Antibody mutations against SH3 domain-binding glutamic acid-rich-like protein 3

A helix-borne tyrosine, with acidic residues close by, marks this binding site on SH3 domain-binding glutamic acid-rich-like protein 3 from Percomorphaceae. The site extends across neighboring strands to another helix, and the binder is an antibody Fv.

Target sequence: MQDGKLCPNLFTLSASSSLHTSRQDTAAFSVFFFTKTCFYLYWKITFKMAEKTVSVYMASVSGSLEMKKSQDRIFSVLSSKKIPFKAVDITQDSEYKDLMRKIAGNPTALPPQICNGDQYCGDFAAFENAVELNQLEQFLKL

Starting Fv: VH: QVQLQESGPGLVKPSQTLSLTCSFSGFSVSDRFYAIGWIRQPSGKGLEWLAHILRSGKTNYNPSLKSRLTISKDTSKNQVSLKITSVTAADTAVYFCARDDTTLTGFDSWGQGTLVTVSS VL: DIQMTQSTSSLSASVGDRVTITCRASQSVGYGVNWYQQKPGKAVKLLIYWANQLESGVPSRFSGSGSGTDYTLTISSLQQEDFATYFCQQSFGGPLTFGQGTKLEIK

In silico complex, binder last:
Amino acid sequence: MQDGKLCPNLFTLSASSSLHTSRQDTAAFSVFFFTKTCFYLYWKITFKMAEKTVSVYMASVSGSLEMKKSQDRIFSVLSSKKIPFKAVDITQDSEYKDLMRKIAGNPTALPPQICNGDQYCGDFAAFENAVELNQLEQFLKL
Amino acid sequence: QVQLQESGPGLVKPSQTLSLTCSFSGFSVSDRFYAIGWIRQPSGKGLEWLAHILRSGKTNYNPSLKSRLTISKDTSKNQVSLKITSVTAADTAVYFCARDDTTLTGFDSWGQGTLVTVSS
Amino acid sequence: DIQMTQSTSSLSASVGDRVTITCRASQSVGYGVNWYQQKPGKAVKLLIYWANQLESGVPSRFSGSGSGTDYTLTISSLQQEDFATYFCQQSFGGPLTFGQGTKLEIK
Repeated sequence: MQDGKLCPNLFTLSASSSLHTSRQDTAAFSVFFFTKTCFYLYWKITFKMAEKTVSVYMASVSGSLEMKKSQDRIFSVLSSKKIPFKAVDITQDSEYKDLMRKIAGNPTALPPQICNGDQYCGDFAAFENAVELNQLEQFLKL
Repeated sequence: QVQLQESGPGLVKPSQTLSLTCSFSGFSVSDRFYAIGWIRQPSGKGLEWLAHILRSGKTNYNPSLKSRLTISKDTSKNQVSLKITSVTAADTAVYFCARDDTTLTGFDSWGQGTLVTVSS
Repeated sequence: DIQMTQSTSSLSASVGDRVTITCRASQSVGYGVNWYQQKPGKAVKLLIYWANQLESGVPSRFSGSGSGTDYTLTISSLQQEDFATYFCQQSFGGPLTFGQGTKLEIK
């Protein structure tokens, strides 16, 4: 699938606001509906490789003992429940740290942070609460 | 799908510079975590990581070979190049390029490899 | 540098056997271990990442374990197509390093 080639620019596809006749209303509705569907498909295809995979943003070097324990706890729980995940080590590139903070919506967020693709799930406290309430799959947006 | 292909000279004389090119495709805009790396394997031996370059342009080198290695990328051509200077017979190997998923999932896509022989 | 050691260079087994391949790190690498399969004439394939996560498209008979210095790759019921050389690799720290490989041969 080629990137962004399924749909024209949304600007050029904006439906006319002319809804005064049944024929124009039908055509305008068709273009409007087609545009919304096309934009949704474009978004899904564009972000297809940001798959619904659980990601744990973590720090492999430095960090506090508490951070290390929190990260190990998350990994242990996910592994024992056979939930597939990927670890993203923010110490490898500052772009990874920036992305973690963007997804979390918190410019000072620290690892660990749990995400599903580009959707934020929560931090360690929220994770533990979900485990305790037997709502882990819901928390991970699975 | 991710595809990588190595291109190289096949035969290089001792003391010359070995130049390799990796052409890659299949990375979507949502792929934010990747590096392209070079790994080599002498005949009948194990794998040796040489270098990788991240999407950001950050480079990392095997320190045992660092003085002889240069990795670079051309994002407009989706290519990564590796140069190895002052080659000897010890540099005879199959050279692979591979995508390193920098989320600690390792090299999840590999090229088929290209044989380079260093011979007088 | 972190050295990865596969003490067994060659292992013989029969179809249907449970096979375990071991790898030892010179220091703790946590979960930062991957396993690869190499067959002659074929691209190297990632089997297991993060010590115990199965790569997409890899048969479920493959599994990995370990979290300190000792790591294993297990094939629960060996198939004909599993004849190959297997490498462990650490991605925890320093230069990336591979084990020497374990060649799995049909008995």

All structures and outcomes here are computed from models of the interface, not measured. H: and L: mark the antibody's heavy and light chains, and residues without a prefix belong to the target. Numbering is sequential along each chain. Each mutant is built on and compared with the current lead, initially the starting Fv.

1. What does H:F33->L/H:L104->S do? In CDR-H1, H:F33 rests against the target's tyrosine Y96, along with Y57, V88 and L99, while H:L104 in CDR-H3 touches D89. Prediction: Computed affinity falls sharply, and the model finds no reliable binding arrangement. Both mutations remove nonpolar surface, which may matter, but their effects cannot be separated.

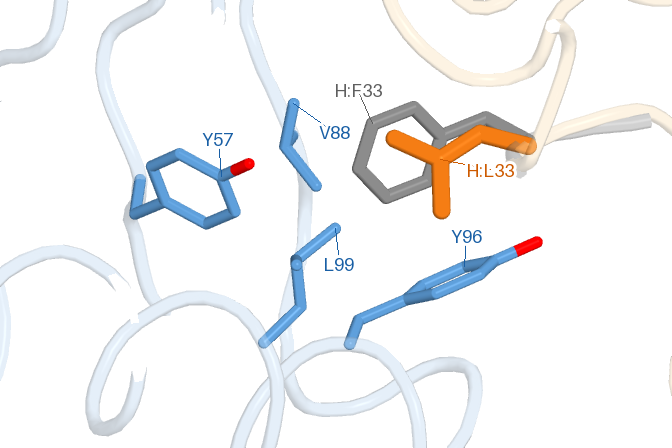
H:F33->L, with the old side chain in gray, the new one in orange, and target residues Y57, V88, Y96 and L99 in blue. Each close-up shows one of several predicted models, with close polar atoms joined by dashes; the text goes by what most predictions agree on, which may be fewer bonds.

2. How does L:Q53->N fare? This CDR-L2 glutamine lies against F85 and hydrogen-bonds to its backbone. Prediction: The mutant is strongly disfavored by the calculation and cannot be placed with confidence. Asparagine keeps the amide but is one carbon shorter, so it may reach the backbone poorly in this particular design.

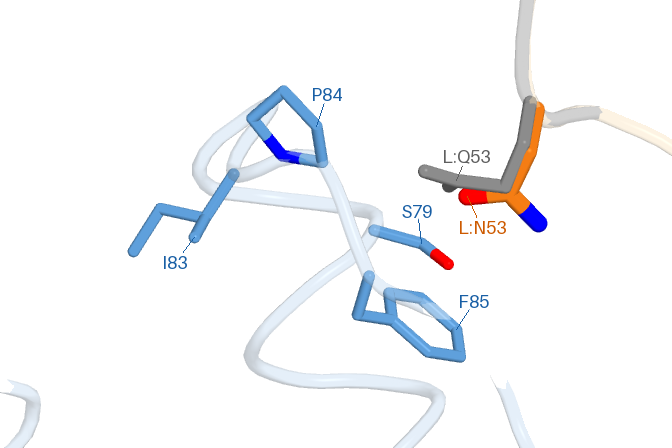
L:Q53->N, overlaid on the earlier pose near S79, I83, P84 and F85.

3. What follows from H:F33->P alone? It replaces the ring that contacts Y57, V88, Y96 and L99. Prediction: Modelled affinity falls steeply, and no dependable complex emerges. The starting interface may rely on that ring's reach, or proline may constrain the loop unhelpfully in this setting.

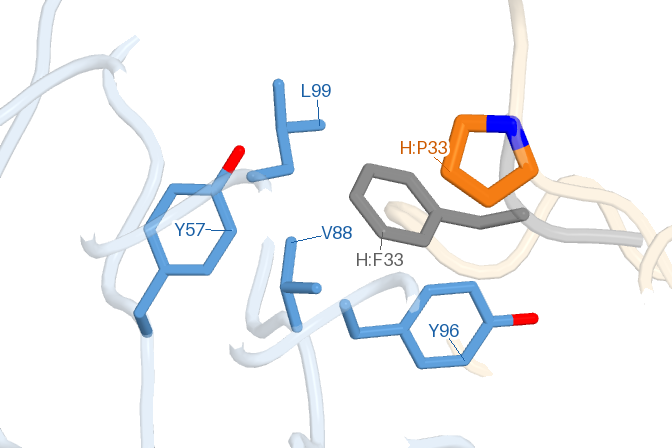
H:F33->P among Y57, V88, Y96 and L99.

4. What happens with H:S56->Y? The serine, in CDR-H2, hydrogen-bonds to D93 and sits against E95. Prediction: The calculation strongly disfavors it and leaves the binding geometry uncertain. Tyrosine carries its hydroxyl at the end of a bulky ring, probably too far out to replace serine's close bond.

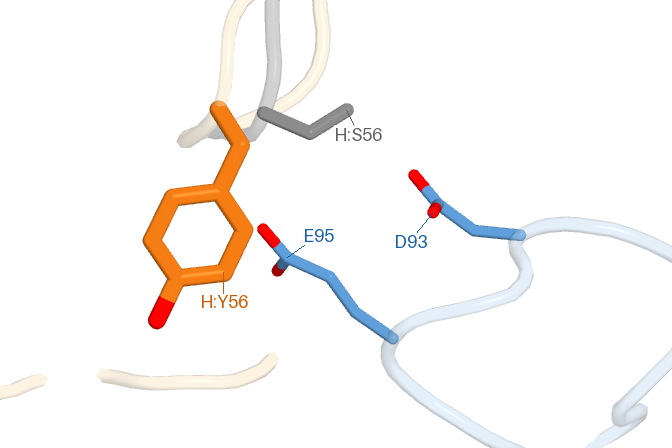
H:S56->Y, superimposed on the earlier pose beside D93 and E95.

5. What is the effect of L:G30->S? This CDR-L1 glycine has no consistent contact with the target. Prediction: Expected affinity rises, and the mutant becomes the current lead. The new serine hydrogen-bonds to D72, a likely source of the gain, since hydroxyls pair well with carboxylates. Elsewhere, L:Y31 meets S76, and H:T103 touches K86 and forms a backbone-to-backbone hydrogen bond with A87. Meanwhile, H:F33 loses contact with Y57, and H:L104 with D89.

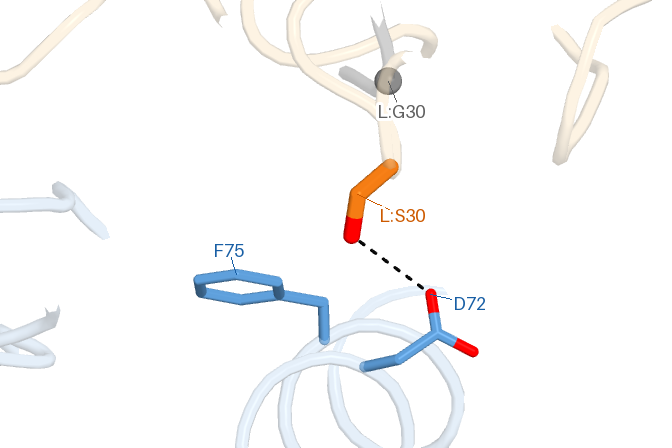
L:G30->S beside D72 and F75.

6. How does H:L54->F/L:N52->S compare? H:L54 in CDR-H2 leans on D93 and Y96, while L:N52 in CDR-L2 only grazes S79. Prediction: The pair is favored by the calculation, and both mutations are kept. H:F54 lies against Q92, L:S52 still just brushes S79, and L:W50 picks up contact with M58. The broad phenyl ring may fit this surface better, though neither mutation is tested alone.

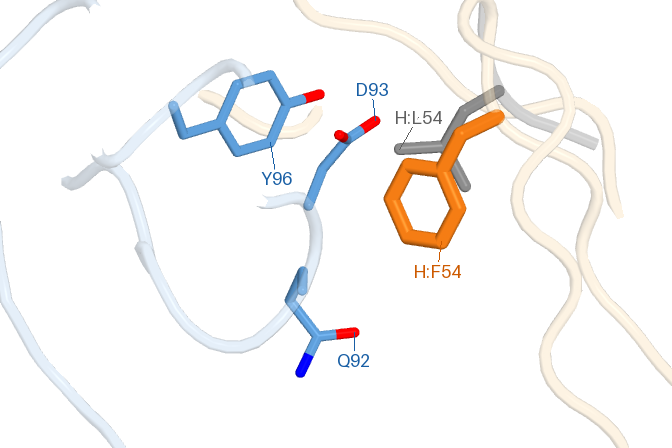
H:L54->F with Q92, D93 and Y96.

7. What does L:Q53->N do in the current lead? The glutamine now touches P84 as well as F85, and still bonds to the F85 backbone. Prediction: This time predicted affinity rises, and the mutation is carried forward. Asparagine keeps both interactions with F85 and drops the P84 contact, which does not explain the gain. The contrast with mutant 2 suggests that the intervening mutations let the shorter amide sit comfortably.

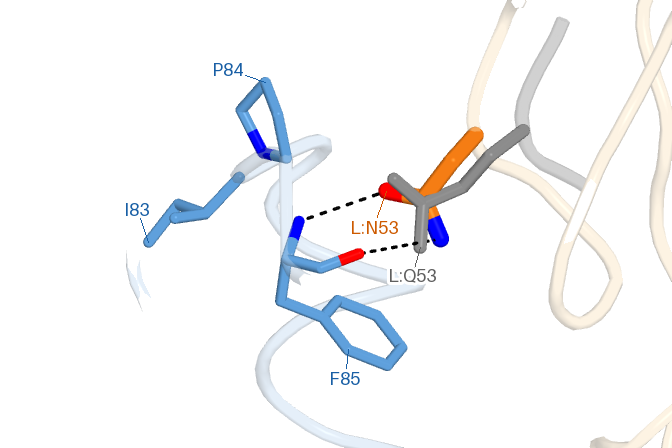
L:Q53->N next to I83, P84 and F85.

8. What comes of L:Y31->M? This CDR-L1 tyrosine lies along F75, S76 and S79 on a target helix and hydrogen-bonds to S76. Prediction: Computed affinity is about the same, so the tyrosine stays. Methionine retains only the F75 contact, but L:S28 and L:S30 gain hydrogen bonds to K68, which may offset the losses.

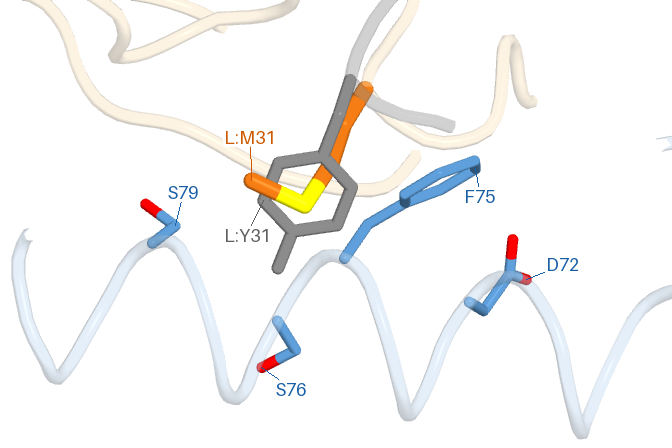
L:Y31->M alongside D72, F75, S76 and S79.

9. How does the interface respond to H:K58->Y? The CDR-H2 lysine donates a hydrogen bond to the Q92 backbone and rests on D93. Prediction: There is a large fall in predicted affinity, with no trustworthy placement of the antibody. A rigid, neutral ring is plausibly a poor substitute for a flexible, positive side chain beside this acidic loop.

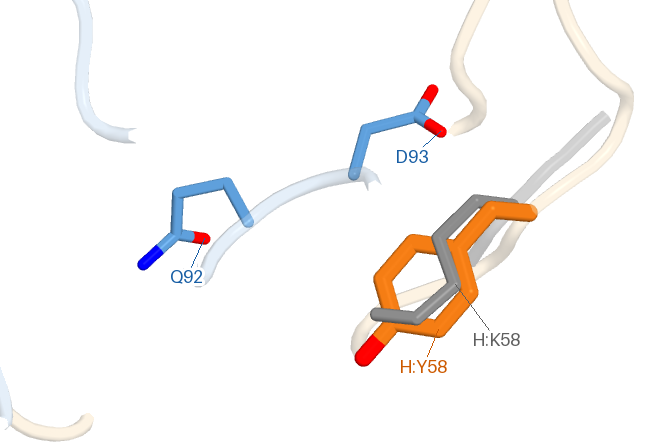
H:K58->Y, laid onto the earlier pose near Q92 and D93.

10. What about H:F33->R/H:K58->R? H:F33 now contacts Y96 and L99, and H:K58 engages D93 and the Q92 backbone. Prediction: This mutant is heavily disfavored by the calculation, and its contacts are unresolved. Arginine preserves the charge at H:58 but changes the shape, while at H:33 it brings charge to a largely nonpolar patch. Either could be responsible.

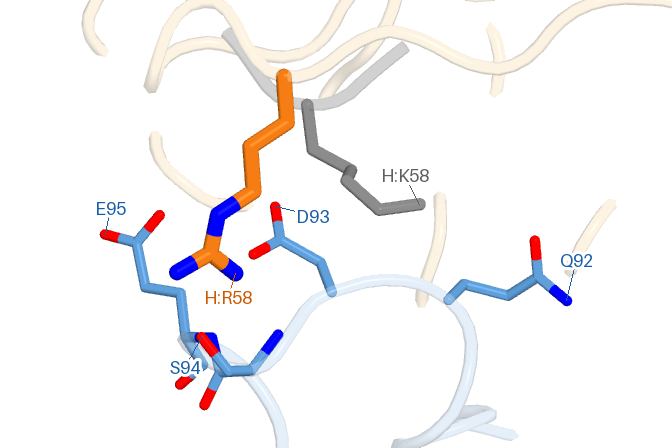
H:K58->R, overlaid on the earlier pose with Q92, D93, S94 and E95.

11. What does H:T103->V change? In CDR-H3, the threonine touches V88 and Y96 and hydrogen-bonds to the D89 backbone. Prediction: Modelled affinity holds roughly steady, and the current lead keeps threonine. Valine, similar in size but lacking a hydroxyl, nestles against D89, Q92 and Y96. That packing may make up for the missing bond.

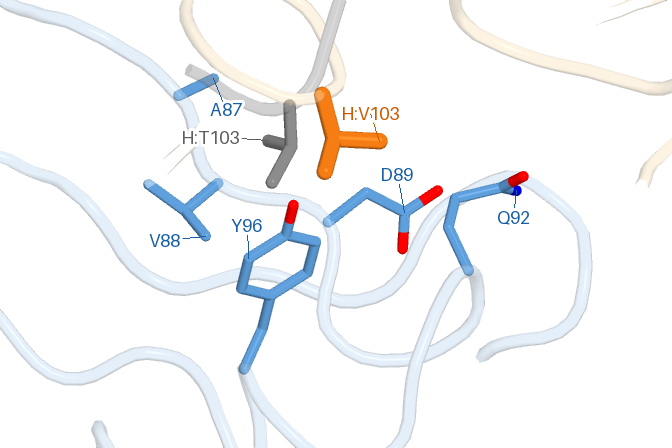
H:T103->V amid A87, V88, D89, Q92 and Y96.

12. How does H:R55->F/L:N53->V turn out? H:R55 in CDR-H2 forms a salt bridge with E95, and L:N53 contacts F85 and bonds to its backbone. Prediction: Expected affinity falls far below that of the current lead, and the model settles on no convincing complex. Neither new side chain can supply the old polar interaction, so either loss, or both, may be the cause.

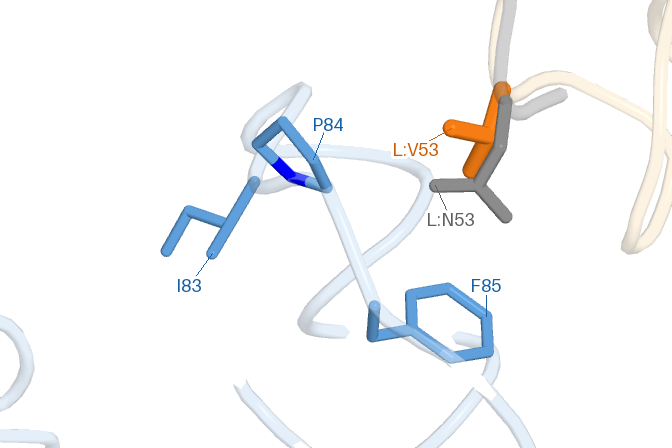
L:N53->V, superimposed on the earlier pose by I83, P84 and F85.

13. What results from H:F33->N/H:F54->H/H:R55->G? H:F33 touches Y96 and L99, H:F54 touches Q92 and Y96, and H:R55 pairs with E95. Prediction: The calculation disfavors the combination by a wide margin, and the docking is unreliable. It probably weakens nonpolar packing around Y96 while removing the salt bridge, but each mutation's share is unknown.

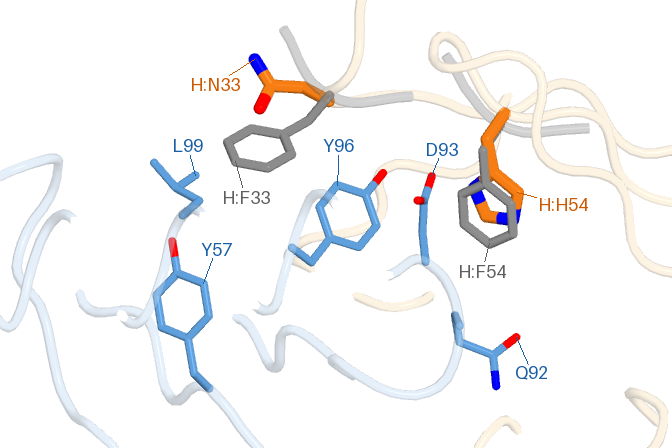
H:F33->N/H:F54->H, laid onto the earlier pose near Y57, Q92, D93, Y96 and L99.

14. What happens with H:F33->P/H:L104->A/L:F92->W? H:F33 sits on Y96 and L99, and H:L104 on Q92. In CDR-L3, L:F92 contacts M58 and S60, and its backbone hydrogen-bonds to S60. Prediction: Computed affinity rises, and all three mutations are kept. L:W92 preserves the old contacts, extends to V61 and K68, and bonds backbone to backbone with V61. H:P33 meets E95 and Y96, and H:A104 meets Q92 and Y96. H:T103 gains a backbone-to-backbone bond with D89, and H:T105 a hydrogen bond to the A87 backbone. The larger indole and a resettled CDR-H3 may accommodate the proline disfavored in mutant 3, but no single mutation can take the credit.

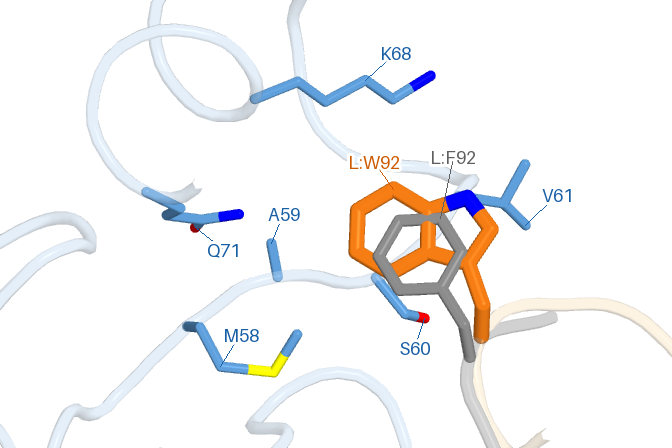
L:F92->W with M58, A59, S60, V61, K68 and Q71.

Mutant 14 is the best design overall, with a confidently modelled interface and predicted affinity far above the start. It carries H:F33->P/H:L54->F/H:L104->A/L:G30->S/L:N52->S/L:Q53->N/L:F92->W.

Final Fv: VH: QVQLQESGPGLVKPSQTLSLTCSFSGFSVSDRPYAIGWIRQPSGKGLEWLAHIFRSGKTNYNPSLKSRLTISKDTSKNQVSLKITSVTAADTAVYFCARDDTTATGFDSWGQGTLVTVSS VL: DIQMTQSTSSLSASVGDRVTITCRASQSVSYGVNWYQQKPGKAVKLLIYWASNLESGVPSRFSGSGSGTDYTLTISSLQQEDFATYFCQQSWGGPLTFGQGTKLEIK

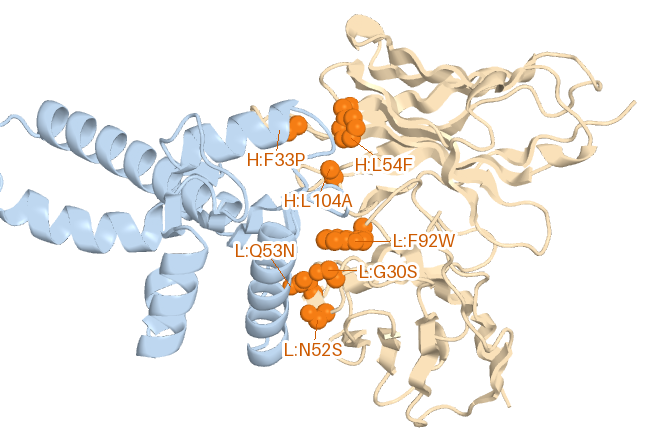
The whole final complex, with the target in pale blue, the binder in pale orange, and side chains that differ from the start as orange spheres.

Against this target, the predictions favor nonpolar packing around Y96, supplied by H:P33, H:F54 and H:A104, bordered by polar partners. These are positive side chains at H:R32 for D118, H:R55 for E95 and H:K58 for the Q92 backbone, plus a small hydroxyl at H:S56 for D93. Along the target strand, acidic H:D101 pairs with K86, while H:T103 and H:T105 bond to the backbone.

In the light chain, the models favor large aromatics at L:W50 and L:W92 around M58, hydroxyls at L:S30 and L:S52 for D72 and S79, and an amide at L:53 for the F85 backbone. Methionine at L:31 and valine at H:103 are tolerated without clear predicted gain. The roles of unmutated positions rest on modelled contacts alone.

The calculations argue against tyrosine at H:56 or H:58, and against combinations that put a polar residue at H:33 or remove the charge at H:55. They also warn against judging a mutation apart from its surroundings: L:Q53->N and H:F33->P are each strongly disfavored in the starting Fv, yet both belong to the most favored design.